# Tuning an antibody Fv against a 60S ribosomal protein

The starting design was an antibody Fv that sat across two helical stretches and an adjoining loop of its target, a 60S ribosomal protein from Opisthokonta.

Target sequence: MPKEIRDIKQFIEIARRKDARQARIKKVATKNGKTQTKFKLRCARYLYTLSVDDPDKAEKLQLGLPPGLEVAEITAKSKK

Starting design: VH: EVQLVESGGGLVQPGGSLRLSCAASGFTFSDYFMSWVRQAPGKGLEWVSLISKSGSADYADSVKGRFIISRDNSKNTLYLQMNSLRAEDTAVYYCARVAEGDRMDVWGQGTTVTVSS VL: DIQLTQSPSFLSASVGDRVTITCRASQGSAFNRAWYQQKPGKAPKLLIYGDSYLQSGVPSRFSGSGSGTEFKLTISSLQPEDFATYYCQQDDFFSGFTFGQGTRLEIK

Computed backbone of the complex, before any changes:
Amino acid sequence: MPKEIRDIKQFIEIARRKDARQARIKKVATKNGKTQTKFKLRCARYLYTLSVDDPDKAEKLQLGLPPGLEVAEITAKSKK
Amino acid sequence: EVQLVESGGGLVQPGGSLRLSCAASGFTFSDYFMSWVRQAPGKGLEWVSLISKSGSADYADSVKGRFIISRDNSKNTLYLQMNSLRAEDTAVYYCARVAEGDRMDVWGQGTTVTVSS
Amino acid sequence: DIQLTQSPSFLSASVGDRVTITCRASQGSAFNRAWYQQKPGKAPKLLIYGDSYLQSGVPSRFSGSGSGTEFKLTISSLQPEDFATYYCQQDDFFSGFTFGQGTRLEIK
């Protein structure tokens, strides 16, 4: 059911589709001690997942998500 | 009231340097990307640079290697260090706040830079 | 390199007219597209973002649309305060921001 996307350009194209409803964004620690950002995009048929290793690109991608898309950021601090 | 106020413009010789400042007020400065946009006399708008919330910078090709964007979140201030200035850098320089959707929703009044012998 | 070409570059119109300004990108689809208004001696003001979303405080006579490499700004009934220069803008995630050359809208 989930489809992994590795190309930021492809992810942007899917995010602009009319059937794209929601994006969820989560920062995940890697084994190297670096942070990876996961973008999960809910469309009509599939859940698309993009993993972005570059935190600068992740910041820029999050800023530019289409305005019609419901965006939620999931953080570790929210477990209370 | 959200405000951006640029300063530091002036007359400078080719090859010289200037540092522009943009003082922000009325919003949480650290939550926003910031940008510089310039406008040469009688010309259109030209994007110059963008800085992320975390300080990551992007530049237009025309200024890459000569200009340095930076921010001091403790002072609510955006900066543009301009080096190796050329006549074609003569413009009004605006700072702008960049909100979600890549929208430049708040602009300063601009500061004028003139590069002339 | 992405270039944005606005048409027309200059437009003379009367109060009450319907006007449309078109912006065409030289390449591909944009991440986001916007329209700005600028009056002489003033900073630009955001009107439309994401092709068709109206910025808060902007009159509803302004609207935007986009398809493919082309996007448009429409003013449904021109008012005296709408005489200004209009700029389109595109964000390409990889190339940064690009502005069109501008359209000057003057009173007939």
């Amino acid at each position: 059911m989930p489809k992994e996307i590795r190309d930021i350009k492809q992810f942007i194209e899917i995010a602009r589709r009319k059937d794209a409803r929601q994006a969820r964004i989560k920062k995940v620690a890697t084994k190297n001690g670096k942070t990876q950002t996961k973008f999960k995009l809910r469309c009509a048929r599939y859940l698309y997942t993009l993993s972005v290793d570059d935190p600068d690109k992740a910041e820029k991608l999050q800023l530019g998500l289409p305005p019609g898309l419901e965006v939620a950021e999931i953080t570790a601090k929210s477990k209370k | 009231e959200v405000q951006l106020v640029e300063s530091g413009g002036g007359l400078v010789q080719p090859g010289g340097s200037l540092r522009l400042s943009c003082a922000a007020s009325g919003f949480t400065f650290s939550d926003y990307f910031m940008s510089w946009v310039r406008q040469a006399p009688g010309k259109g708008l030209e994007w110059v640079s963008l800085i992320s919330k975390s300080g990551s910078a992007d530049y237009a090709d025309s200024v890459k290697g000569r200009f340095i964007i930076s921010r001091d979140n403790s002072k609510n201030t955006l900066y543009l260090q301009m080096n190796s200035l050329r006549a074609e850098d003569t413009a009004v320089y605006y700072c702008a706040r960049v909100a979600e959707g890549d929208r430049m929703d708040v602009w300063g009044q601009g500061t004028t830079v003139t590069v002339s012998s | 390199d992405i270039q944005l070409t606005q048409s027309p570059s200059f437009l003379s119109a009367s109060v009450g007219d319907r006007v449309t300004i078109t912006c065409r990108a030289s390449q591909g689809s944009a991440f986001n597209r916007a329209w700005y208004q600028q009056k002489p001696g003033k900073a630009p003001k955001l009107l439309i973002y994401g092709d068709s979303y109206l910025q808060s405080g902007v009159p509803s006579r302004f609207s935007g649309s986009g398809s493919g490499t082309e996007f448009k700004l429409t003013i449904s009934s021109l008012q005296p305060e709408d005489f200004a220069t209009y700029y389109c803008q595109q964000d390409d995630f990889f190339s940064g921001f690009t502005f069109g050359q501008g359209t000057r809208l003057e009173i007939k």

The structures were modelled rather than measured, so every effect on binding is a prediction too. Numbering runs sequentially along each chain; binder residues are marked heavy or light.

Heavy CDR-H1 and CDR-H2 met target Asp56, Glu59, Lys60 and Leu63, while CDR-H3 bonded to the backbone of that leucine. The light chain covered target Ile8, Ile12 and Leu61, and reached Arg16 and the loop at Pro67 and Gly68.

## 1. Light N32S

Light Asn32, in CDR-L1, hydrogen-bonded to the backbone of target Gly64. With serine there, predicted affinity rose, and the mutation was kept.

Serine made no lasting contact, and light Phe94 left target Ile8. However, heavy Asp102 gained a backbone hydrogen bond with target Leu63, and light Tyr53 settled against target Gly68. The smaller residue may have let neighbouring loops seat better.

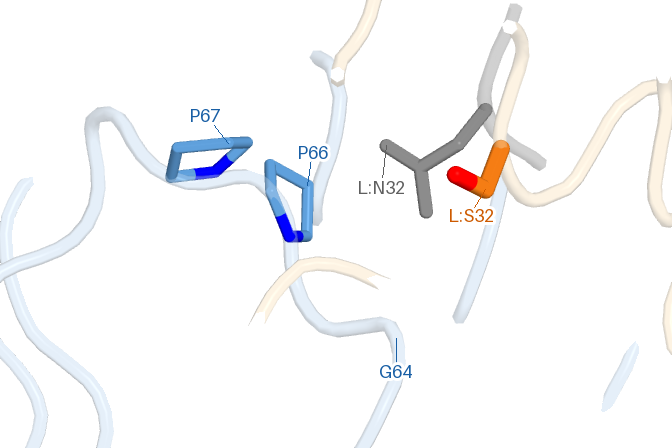
Light N32S near target Gly64, Pro66 and Pro67, with the old side chain gray, the new one orange and target residues blue. These views use one predicted model apiece and draw its polar contacts as dashes; the text counts only contacts that most of the models share.

## 2. Light Y53L

In CDR-L2, light Tyr53 lay against target Pro67 and Gly68 and hydrogen-bonded to the glycine's backbone. The leucine variant came out far behind the best design so far in the prediction.

Leucine retained only the proline contact, and heavy Asp102 lost its bond to target Leu63. This loop probably suits a flat ring bearing a hydroxyl.

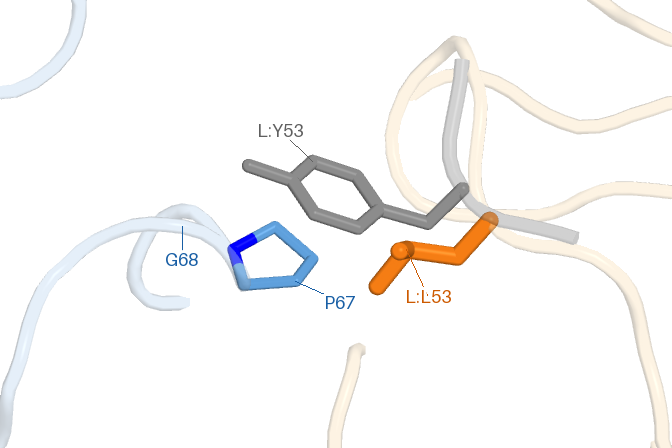
Light Y53L beside target Pro67 and Gly68.

## 3. Heavy G101M

Heavy Gly101, in CDR-H3, shared a backbone hydrogen bond with target Leu63. Predicted affinity fell sharply with methionine.

The bond survived, and methionine reached target Arg16, Pro66 and Pro67. Elsewhere, the light chain gained bonds to target Lys9, but light Tyr53 left the Pro67 ring and heavy Asp102 lost its backbone bond. The long nonpolar side chain may have shifted the whole binder.

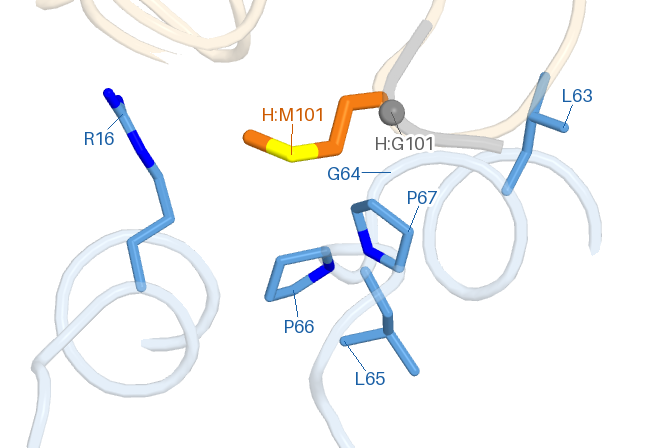
Heavy G101M with target Arg16 and Leu63 through Pro67, the old binder overlaid on the new pose.

## 4. Heavy S54V

Valine replaced heavy Ser54, a CDR-H2 residue hydrogen-bonded to target Glu59. The prediction put this variant far behind.

Valine only grazed the glutamate. Having no hydroxyl, it probably deprived the carboxylate of a useful donor.

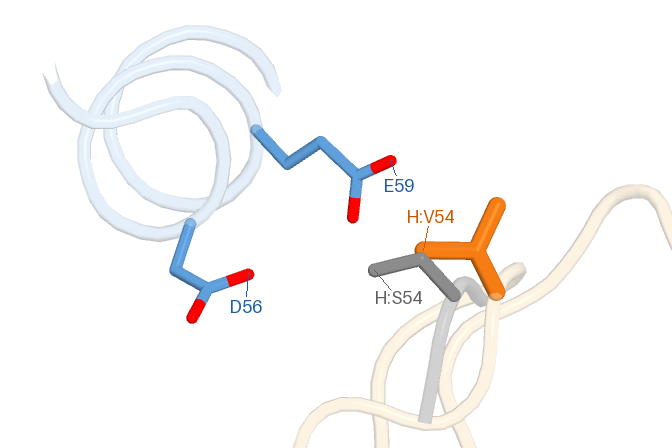
Heavy S54V near target Asp56 and Glu59.

## 5. Heavy K53G

Heavy Lys53, also in CDR-H2, made only marginal contact with target Glu59. On mutation to glycine, predicted affinity fell steeply.

No reliable binding arrangement emerged, so contacts could not explain the loss. Glycine may have loosened the loop, or the positive charge may have helped near the target's acidic residues.

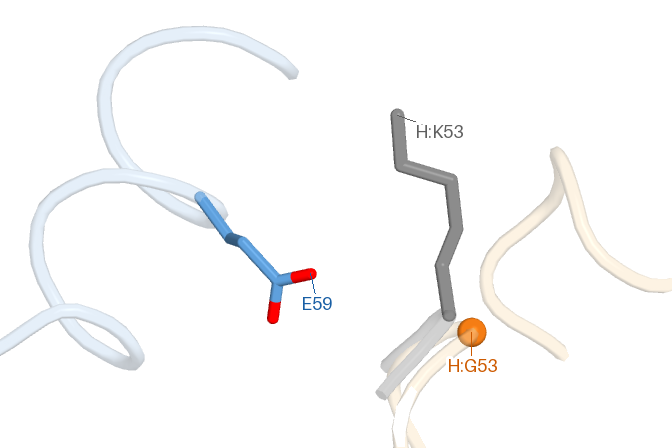
Heavy K53G near target Glu59, with the variant overlaid on the earlier design's pose.

## 6. Heavy F33I

The ring of heavy Phe33, in CDR-H1, rested on target Glu59, Lys60 and Leu63. Isoleucine came out far behind in the prediction.

Where this variant sat was uncertain. A branched side chain probably could not cover the helix surface as the broad ring had.

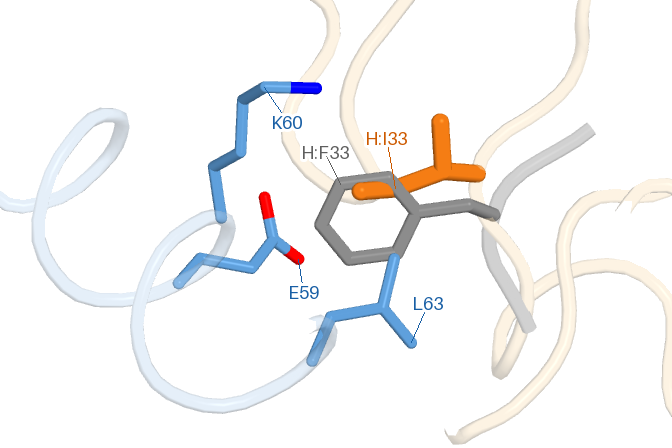
Heavy F33I with target Glu59, Lys60 and Leu63.

## 7. Light F93E

Light Phe93, in CDR-L3, nestled among target Ile8, Ile12, Lys57, Lys60 and Leu61, its backbone hydrogen-bonded to Lys60. Glutamate brought a large fall in predicted affinity.

The complex had no dependable geometry. Despite the nearby lysines, burying a charge among hydrophobic side chains was probably too costly.

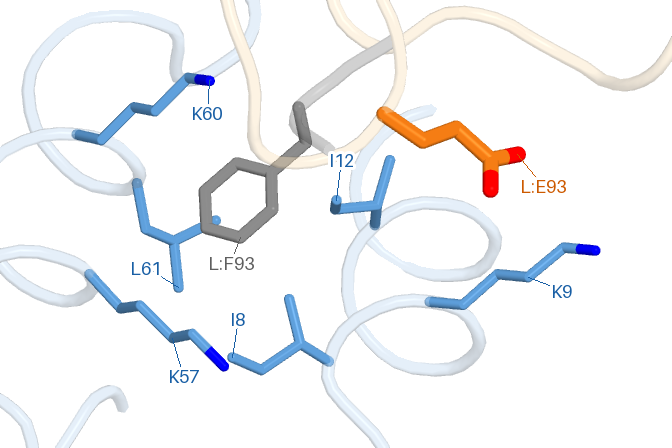
Light F93E among target Ile8, Lys9, Ile12, Lys57, Lys60 and Leu61, with the variant overlaid on the earlier design's pose.

## 8. Light F93W

Tryptophan next replaced light Phe93 in the same hydrophobic patch between the target's helices. This variant finished far behind in the prediction.

It could not be placed with confidence. Aromatic character alone seemed insufficient, perhaps because the larger ring did not fit.

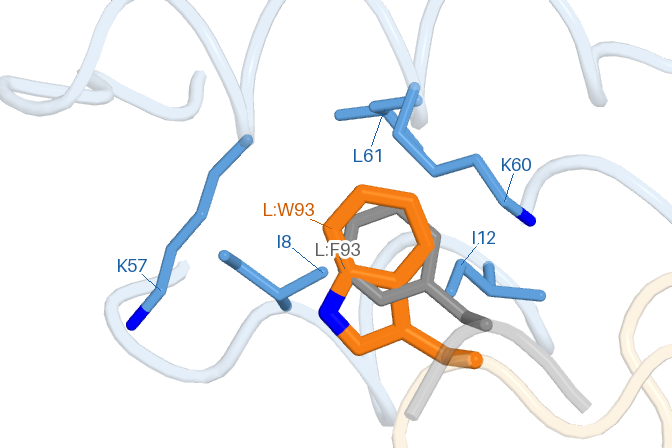
Light F93W among target Ile8, Ile12, Lys57, Lys60 and Leu61.

## 9. Heavy E100S

Heavy Glu100, in CDR-H3, only brushed target Leu63. Serine left predicted affinity about level and was not kept.

Its contact was equally faint, suggesting that the acidic side chain had contributed little.

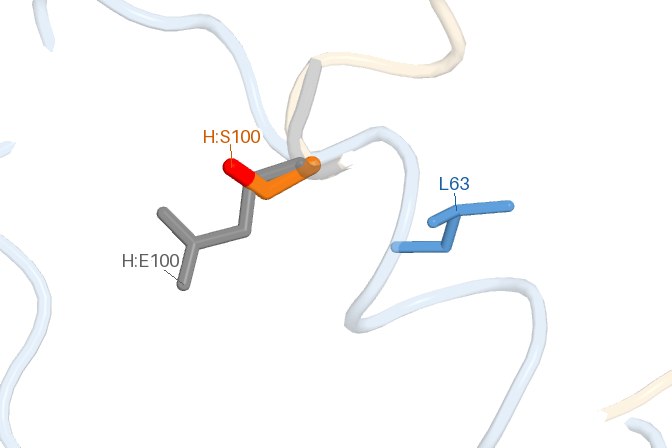
Heavy E100S near target Leu63.

## 10. Light F93T

Light Phe93, still seated against target Ile8, Ile12, Leu61 and the adjacent lysines, became threonine. Predicted affinity fell a long way.

No convincing bound position was found. Threonine was probably too small and polar; together with glutamate and tryptophan, it suggested a need for both phenylalanine's shape and its hydrophobicity.

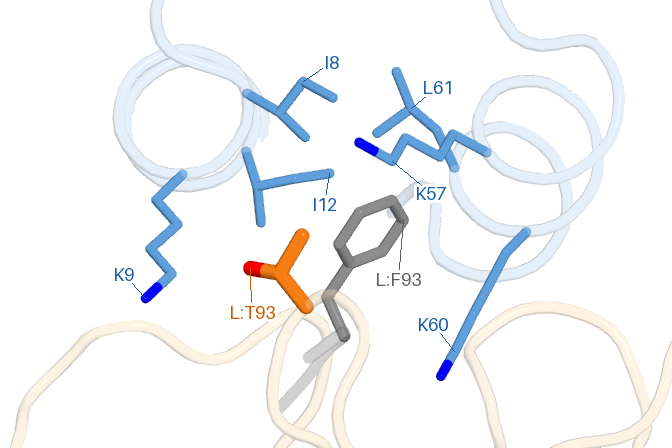
Light F93T among target Ile8, Lys9, Ile12, Lys57, Lys60 and Leu61.

## 11. Heavy E100K

This mutation reversed the charge of heavy Glu100, at the fringe of target Leu63. The variant came out ahead in the prediction and became the best design so far, retaining light N32S.

Lysine hardly touched the leucine either, though light Ser29 gained a hydrogen bond to target Glu13. Since serine had changed little, adding positive charge may have mattered more than removing negative charge. The local contacts did not explain the gain.

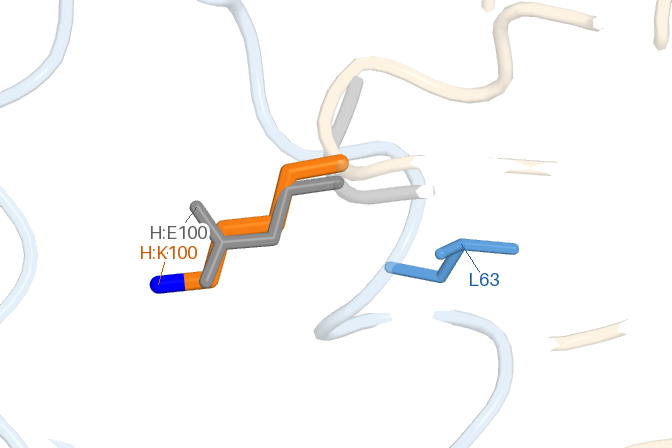
Heavy E100K near target Leu63.

## 12. Heavy G101N

Asparagine replaced heavy Gly101, whose contact was the backbone bond with target Leu63. Predicted affinity rose, and the mutation was carried forward.

Asparagine preserved that bond, hydrogen-bonded to the backbone of target Leu65 and leaned on Pro67. Light Phe31 also reached target Leu65, while light Ser29 lost its new bond and light Tyr53 its packing against target Gly68. Unlike methionine, the compact amide offered the loop's backbone a polar partner, a likely source of the gain.

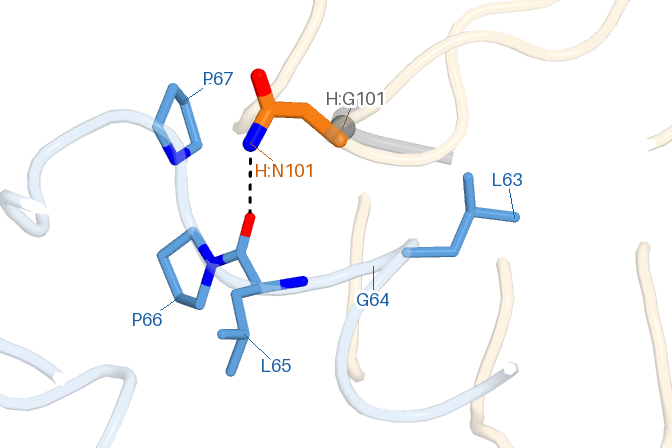
Heavy G101N alongside target Leu63 through Pro67.

## 13. Heavy A99F

Heavy Ala99, in CDR-H3, scarcely reached target Leu63. With phenylalanine, the variant roughly tied the best design so far in the prediction, so alanine stayed.

The ring added no real contact, and light Tyr53 lost its hydrogen bond to target Gly68. The extra bulk apparently lay outside the interface.

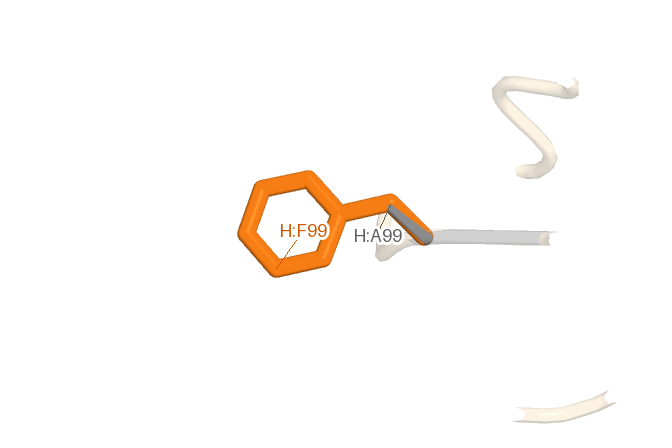
Heavy A99F, with no target residue close enough to be drawn.

## 14. Light R33Y

Light Arg33, in CDR-L1, held its positive charge close to that of target Arg16. When tyrosine took its place, predicted affinity fell.

Tyrosine found no stable partner on the target. Light Phe31 gained a backbone hydrogen bond to target Arg16 but lost touch with Leu65. The binder's arginine may have supported the loop's shape enough to outweigh the repulsion.

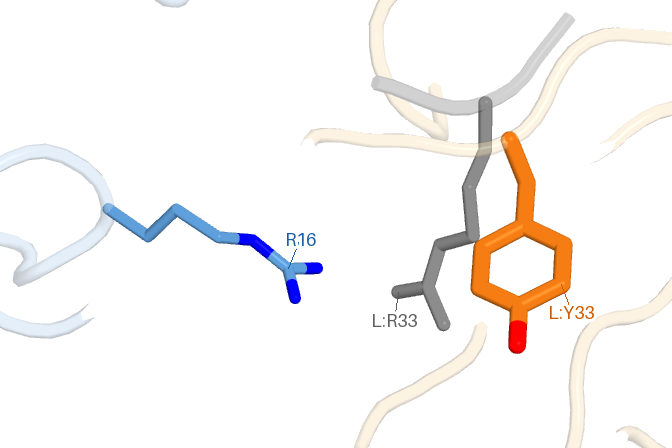
Light R33Y near target Arg16.

## 15. Light A30Y

The backbone of light Ala30, in CDR-L1, hydrogen-bonded to target Arg16. Predicted affinity was essentially unchanged with tyrosine, which was not retained.

Tyrosine kept that bond and added packing and hydrogen bonding to the arginine. Target Arg16, however, no longer sat near light Arg33 or formed its salt bridge with light Asp51. Gains and losses plausibly cancelled.

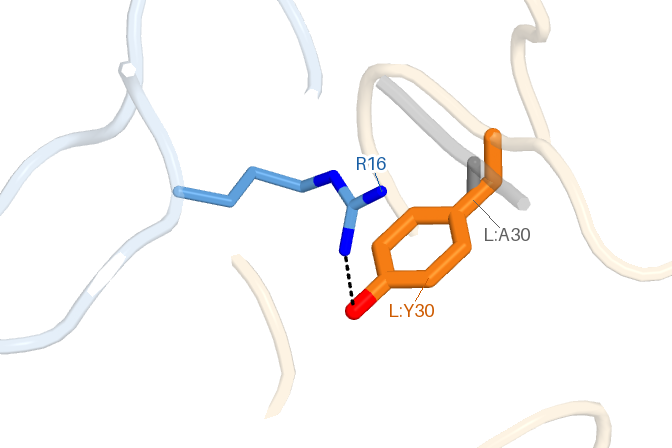
Light A30Y beside target Arg16.

## 16. Heavy N101H

Heavy Asn101 bonded to the backbones of target Leu63 and Leu65 and rested on Pro67. Histidine came out about even in the prediction, so asparagine remained.

Histidine reproduced these contacts. Its tolerated ring suggested that methionine's problem had been chemistry or shape more than size alone.

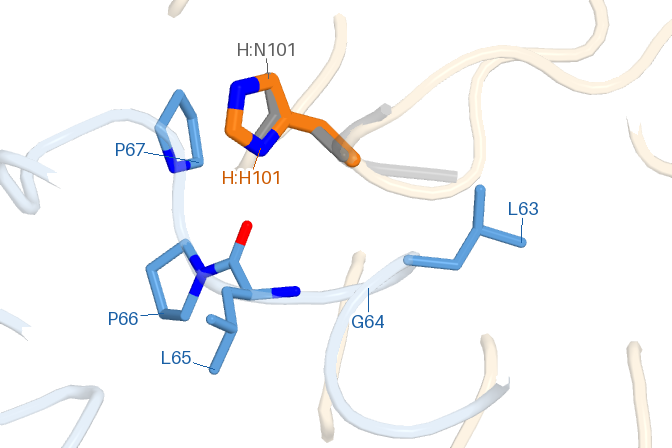
Heavy N101H alongside target Leu63 through Pro67.

## The final design and what the target wants

The best design overall combined light N32S with heavy E100K/G101N. It came out far ahead of the start in the prediction, with a confidently modelled interface.

Final design: VH: EVQLVESGGGLVQPGGSLRLSCAASGFTFSDYFMSWVRQAPGKGLEWVSLISKSGSADYADSVKGRFIISRDNSKNTLYLQMNSLRAEDTAVYYCARVAKNDRMDVWGQGTTVTVSS VL: DIQLTQSPSFLSASVGDRVTITCRASQGSAFSRAWYQQKPGKAPKLLIYGDSYLQSGVPSRFSGSGSGTEFKLTISSLQPEDFATYYCQQDDFFSGFTFGQGTRLEIK

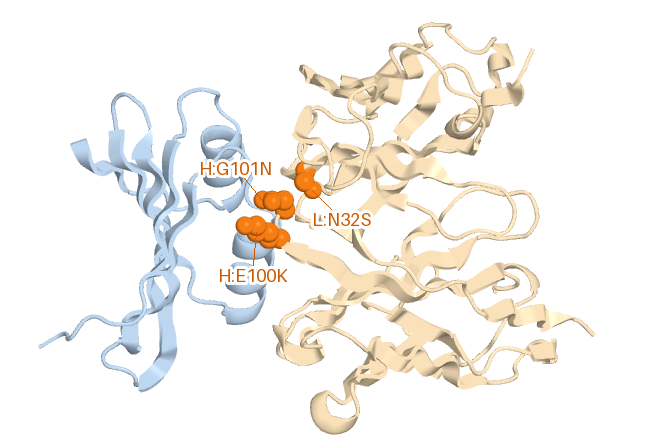
The whole final complex, with the target pale blue, the binder pale orange and side chains that differ from the start as orange spheres.

The predictions favored well-fitted aromatic anchors: phenylalanine at light 93 against target Ile8, Ile12 and Leu61, phenylalanine at heavy 33 across target Glu59, Lys60 and Leu63, and tyrosine at light 53 on the target's Pro67 loop. Light Phe31 and Tyr49 added packing, and salt bridges joined heavy Asp58 to target Lys60 and light Asp51 to target Arg16, though these positions were never varied.

Around the anchors, the predictions favored a hydroxyl at heavy 54 for target Glu59, asparagine or histidine at heavy 101 for the backbone of target Leu65, a small serine at light 32, and lysine at heavy 100. Extra bulk at heavy 99 or light 30 brought no predicted benefit. The changes to avoid were reshaping the aromatic anchors, putting nonpolar side chains at heavy 54 or 101, and trading away heavy Lys53 or light Arg33 merely because their contacts looked faint or repulsive.